User: The target is a Moraxellaceae exonuclease, possibly just one domain.

Target sequence: MNFVTIDVETANSDVGSICQIGLAKYLNGKLIDTYSTLILPQTSFSRQNIEVHGITSSMVKDAPSMYDIYGQILKLGLS

Starting nanobody: QVQLQESGGGLVQAGGSLRLSCAASEHDPSIWLMGWFRQAPGKEREFVAAINVSDGYTYYADSVKGRFTISRDNAKRTQYLQMSSLKPEDTAVYYCAAVLLLLRGGRYVLEFYWGQGTQVTVSS

Co-folded model of the target and the binder:
Amino acid sequence: MNFVTIDVETANSDVGSICQIGLAKYLNGKLIDTYSTLILPQTSFSRQNIEVHGITSSMVKDAPSMYDIYGQILKLGLS
Amino acid sequence: QVQLQESGGGLVQAGGSLRLSCAASEHDPSIWLMGWFRQAPGKEREFVAAINVSDGYTYYADSVKGRFTISRDNAKRTQYLQMSSLKPEDTAVYYCAAVLLLLRGGRYVLEFYWGQGTQVTVSS
């Protein structure tokens, strides 16, 4: 089975407020590639989300934005 | 299933302009990103531009910033790549791309769709 899984943590209840991303590519059920990074979100952090995953605004201060990694995401789908 | 149809490629002189189009065959609310890649002979595919379908935010590779503009007409399910100030090094096959974010078996997955490509040739 060929697929890419995405696991995210979000800064608040908005699904688009990603602050951490993990990608795993599978070919015929076998893990063949991974990519993981913290993300500087476009929106602020809620206390509730911080309590769940422990990622704070200070931890992502110098992280790439989601926009900075779109090329990496698309490249993973190409291979 | 989303199918992507590219058009607008061709031969243009350096300094010229060209607009590429990419139409999606159907509405799919799972489409998260649309964008363009290109591949020149003997080189790896490289990212050119992307647009986030939900908020319209646009992103560009450094090599094309200020010269290329991506836009989207949601009613037509069509995205455009306006290329200006073209250089011979922009010569490549340009591929339209879509990334879908889906829930399958309790897990979030990405699905990737590509067009067949359209040739852009920039002569000196």

What site does the nanobody cover?

Reply: Its CDR1, CDR2 and framework cover a largely hydrophobic helical surface around target Y67, Y70, L74 and L78. CDR3 joins them and also forms backbone hydrogen bonds with a target strand at V4 and I6. Numbering is sequential, following no antibody scheme. All structures and binding outcomes here are predictions, with no measurements behind them. Each step mutates the incumbent, the best binder so far.

User: Is Y57->L with L101->I worth synthesizing for tighter binding?

Reply: Probably not; predicted binding is about unchanged, so the start remains the incumbent. In CDR2, leucine rests against target Y67 as tyrosine does, while CDR3 position 101 loses only a glancing touch on target I6.

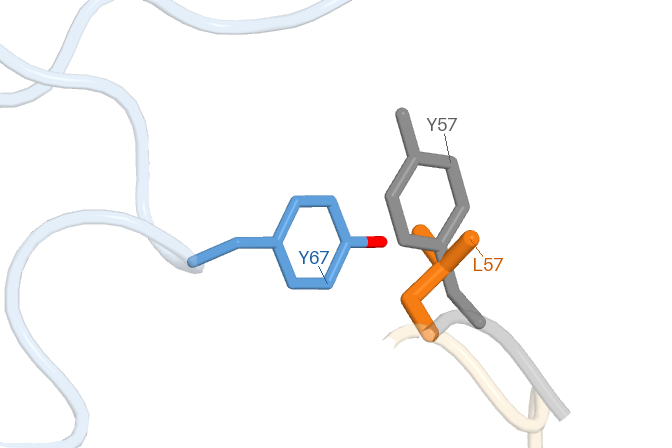
Y57->L beside target Y67, with the old side chain gray, the new orange and target residues blue. Dashes in these pictures mark polar contacts in a single prediction; a bond that most other predictions lack is treated as absent in the text.

User: If built, would L33->R with Y57->F beat the incumbent?

Reply: No, it is predicted to fall far short. Binder L33 in CDR1 lies against target Y70, and Y57 against target Y67, but the variant cannot be placed reliably. Burying arginine's charge may be costly, though neither mutation is isolated.

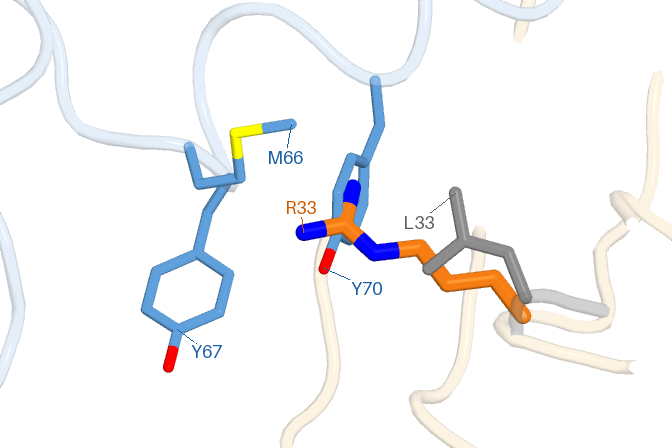
L33->R overlaid on the earlier pose, near target M66, Y67 and Y70.

User: How do N52->Q, Y59->M and L101->V affect binding?

Reply: Positively, by prediction, making this the incumbent. The longer Q52 keeps the hydrogen bond to target Y70 and adds packing against it. Flexible M59 trades target Y67 for L74 while retaining Y70, and V101 settles against target I6. The pose shifts: binder D55 gains a hydrogen bond to target Y67, Y57 reaches target Y70, and L33 moves to target L74. No single mutation can take the credit.

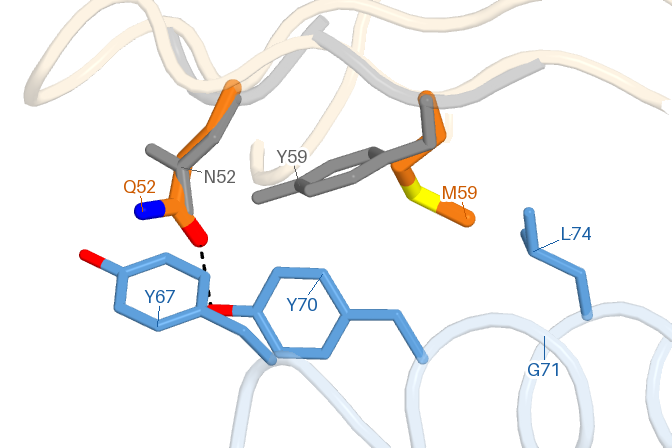
Y59->M and N52->Q near target Y67, Y70, G71 and L74, with the old binder overlaid on the new pose.

User: Is a variant with W32->R, V99->L and L110->F worth making?

Reply: No, it is expected to bind far worse, and its placement is uncertain. In the incumbent, W32 covers target Y70 and I73, V99 meets target L74, and L110 nestles among target V4, I6 and I73. Added charge or bulk may disrupt this nonpolar fit.

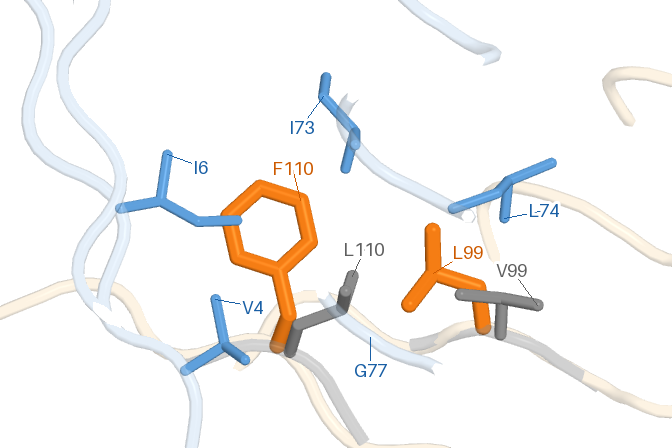
L110->F and V99->L overlaid on the earlier pose, near target V4, I6, I73, L74 and G77.

User: Would D55->S with Y57->H outdo the incumbent?

Reply: No, modelled binding is far weaker. The shorter serine loses the hydrogen bond to target Y67, while histidine keeps touching that tyrosine but loses target Y70. CDR2 plausibly benefits from holding both rings.

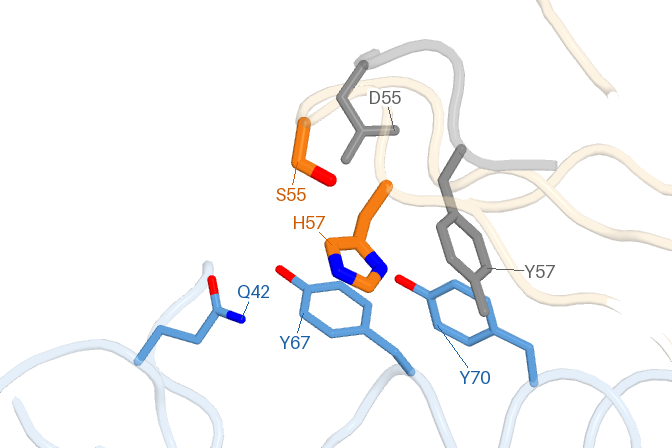
Y57->H and D55->S near target Q42, Y67 and Y70.

User: What is the effect of Q52->M, V99->M and V109->Y?

Reply: Strongly negative, in the prediction. Methionine cannot reproduce Q52's hydrogen bond to target Y70, and larger side chains replace the valines against target L74 and T5. Without a dependable pose, the cause stays open.

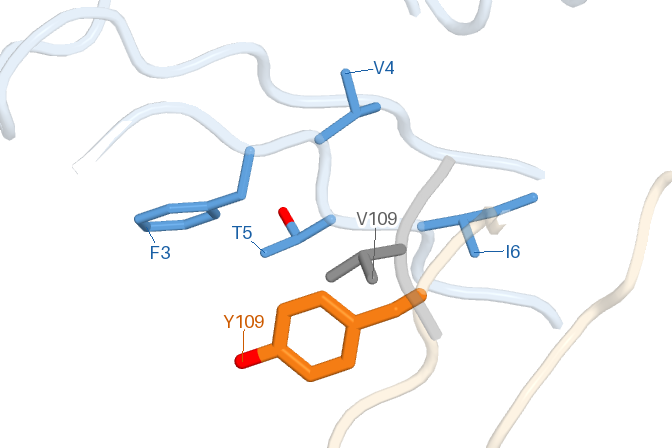
V109->Y beside target F3, V4, T5 and I6.

User: Does Y57->K with L110->H merit synthesis?

Reply: No, predicted binding is far worse, with no trustworthy arrangement. The incumbent's Y57 lies against both target tyrosines, and its L110 against target V4, I6 and I73. Charged or polar replacements probably suit those surfaces poorly.

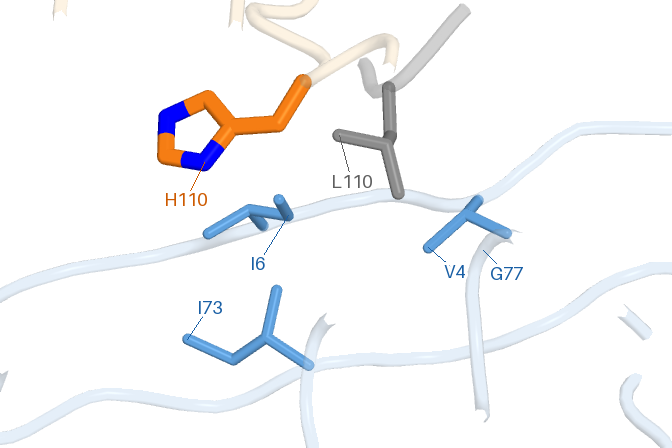
L110->H among target V4, I6, I73 and G77.

User: Would L33->I, Y57->N and F112->L together beat the incumbent?

Reply: No, they are computed to fall far short. Binder F112 spans target L74, G77 and L78, L33 touches target L74, and Y57 covers the target tyrosines. Removing two aromatic rings may strip away packing, but the new pose is too uncertain to tell.

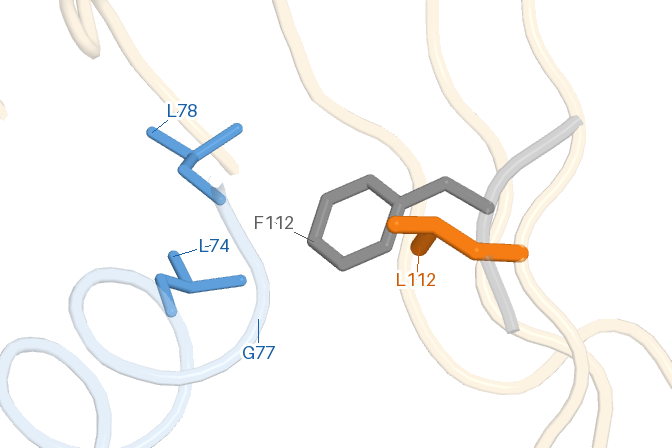
F112->L overlaid on the earlier pose, near target L74, G77 and L78.

User: What is the effect of Q52->K with Y57->R?

Reply: Negative, as modelled. Lysine still touches target Y70 but loses the hydrogen bond, and arginine retains only target Y67. The pose shifts, and binder W32 also leaves target Y70, suggesting that a looser hold on this ring is the cost.

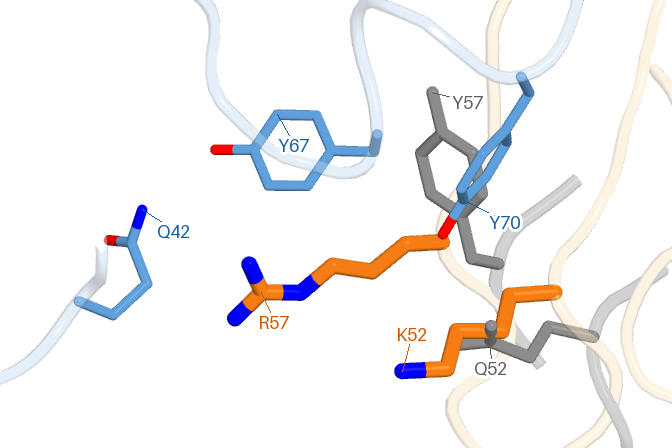
Y57->R and Q52->K near target Q42, Y67 and Y70.

User: Is R107->Q with F112->P worth synthesizing?

Reply: No, expected binding is far weaker. Q107 keeps the contact with target T5 and adds a hydrogen bond to target D7. Proline retains target G77 and L78 but loses L74. The missing aromatic ring or a constrained backbone may outweigh the new bond.

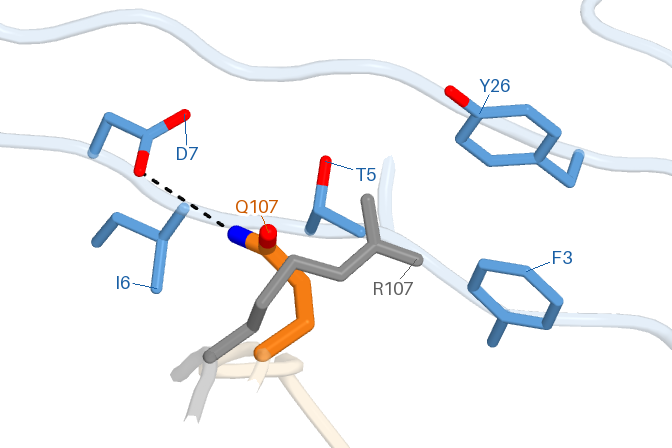
R107->Q near target F3, T5, I6, D7 and Y26.

User: If built, would V53->P with Y108->L beat the incumbent?

Reply: Most likely yes, by prediction, and it becomes the incumbent. L108 keeps tyrosine's packing and backbone hydrogen bond with target I6, so the ring seems dispensable. Position 53 makes no lasting contact either way, but binder W32 gains a hydrogen bond to target Y70, which L33 now touches too. Proline may stiffen CDR2, though its contribution is not isolated.

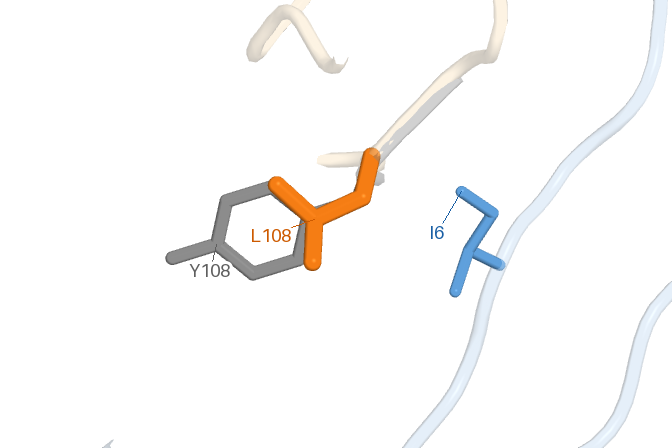
Y108->L beside target I6.

User: What is the effect of P29->D, L33->I and A50->I?

Reply: Negative, as computed. Position 29 stays off the interface. In CDR2, I50 reaches target Y70 and L74, which alanine does not, but binder residues 33, 59 and 99 all lose target L74, possibly a poor exchange.

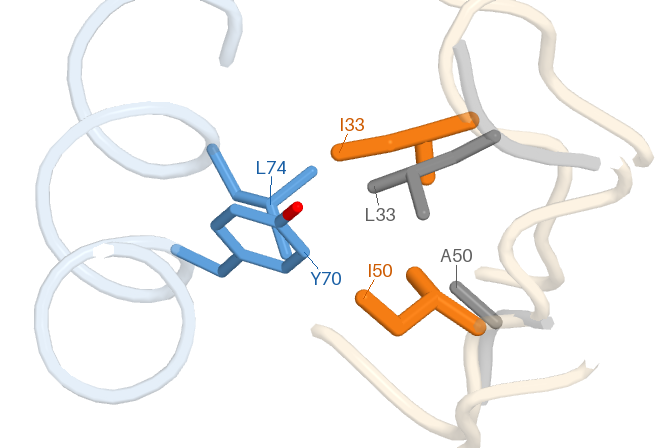
L33->I and A50->I beside target Y70 and L74.

User: Are just P29->D and A50->I worth making?

Reply: Probably not; predicted binding is about even, so the incumbent stays. I50 takes over target L74 from binder M59, and D29 remains out of contact. Comparison with the previous step points to L33->I as the liability there.

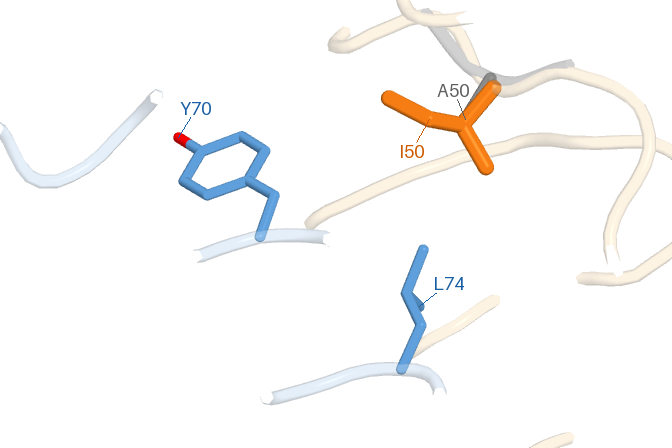
A50->I beside target Y70 and L74.

User: Would L33->I, A50->I and L102->P outperform the incumbent?

Reply: No, they are predicted to fall far short. Position 102 in CDR3 has no stable contact before or after. I50 reaches target L74, but binder I33 and V99 again lose it, as does M59. Isoleucine branches closer to the backbone than leucine, which may spoil the fit at 33.

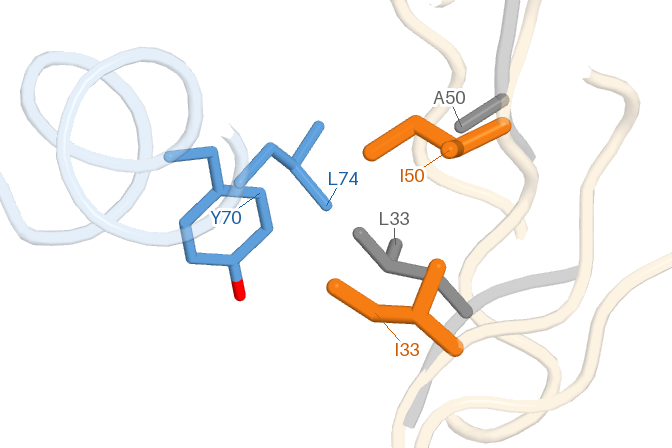
L33->I and A50->I near target Y70 and L74.

User: And the effect of L33->I and A50->I with L100->K?

Reply: Strongly negative, as modelled. Both isoleucines meet target Y70 without holding target L74. Position 100 stays off the target, yet binder V101 and V109 lose their strand contacts, so a disturbed CDR3 may add to the cost.

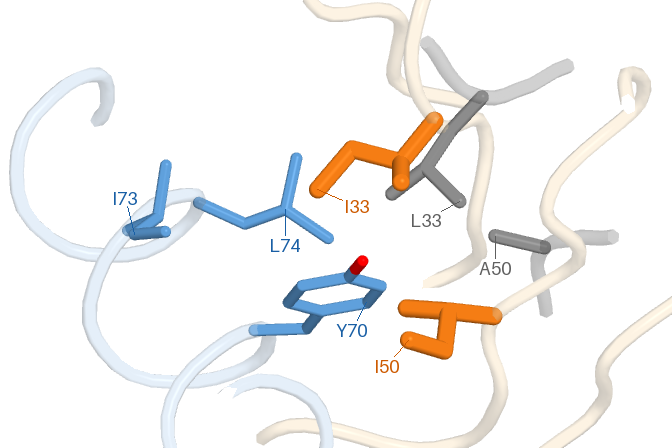
L33->I and A50->I near target Y70, I73 and L74.

User: Is A50->I with L102->P worth synthesizing?

Reply: Yes, likely so; predicted binding improves, and this becomes the incumbent. The same pair fares far worse with L33->I, which supports keeping leucine. The contacts do not explain the gain itself: I50 only grazes target Y70 and L74, P102 holds nothing, and binder M59 and V109 lose target L74 and T5 respectively. Proline may help preshape CDR3.

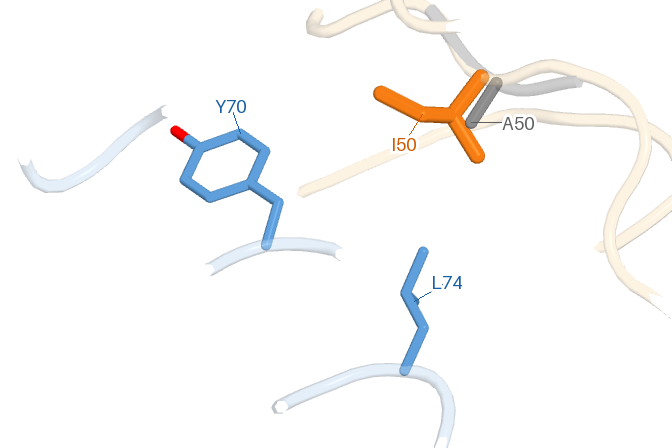
A50->I near target Y70 and L74.

User: Would Q52->N with M59->Y beat that incumbent?

Reply: Probably not; restoring these starting residues weakens predicted binding. Y59 keeps target Y70 and adds G71, but the shorter N52 merely brushes Y70. Both it and binder W32 lose their hydrogen bonds to that tyrosine, a plausible cause.

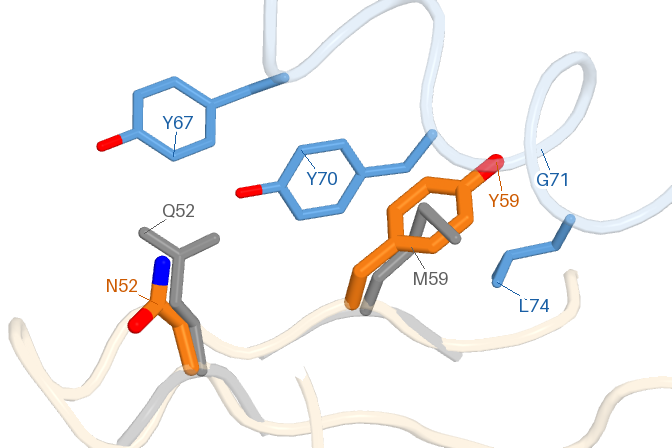
M59->Y and Q52->N near target Y67, Y70, G71 and L74.

User: Which design comes out best overall?

Reply: The one carrying A50->I, N52->Q, V53->P, Y59->M, L101->V, L102->P and Y108->L. It is predicted to bind far better than the start, with a confidently modelled interface.

Final sequence: QVQLQESGGGLVQAGGSLRLSCAASEHDPSIWLMGWFRQAPGKEREFVAIIQPSDGYTMYADSVKGRFTISRDNAKRTQYLQMSSLKPEDTAVYYCAAVLVPLRGGRLVLEFYWGQGTQVTVSS

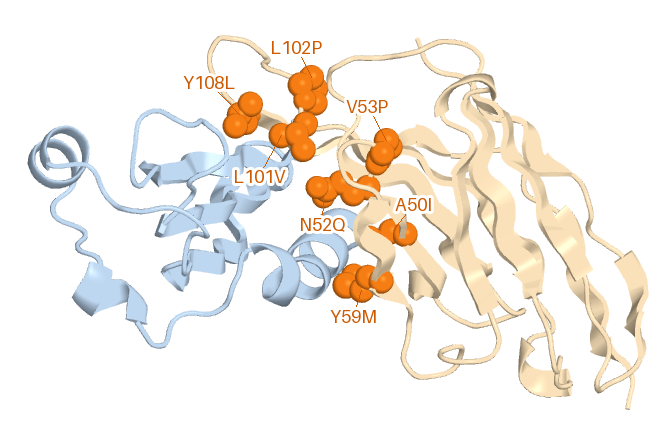
The final complex, with the target pale blue, the binder pale orange and side chains that differ from the start as orange spheres.

User: What does this target want from a binder?

Reply: The predictions favor surrounding target Y70 with hydrogen bonds from binder W32 and Q52 and packing from L33, Y57 and M59, while binder D55 and Y57 hold target Y67. They favor hydrophobic cover over target L74 and L78, supplied by binder L33, F37, F47, V99, F112 and W114. Along the target strand, binder L108 and L110 combine backbone hydrogen bonds with aliphatic packing, helped by V101. Prolines at binder positions 53 and 102 accompany predicted gains, though neither is tried alone.

The clearest thing to avoid is isoleucine at binder position 33. Less certainly, because the mutations come in groups, the predictions also disfavor positive charges facing the target tyrosines, losing the hydrogen bonds from binder Q52 or D55, and replacing binder L110 or F112.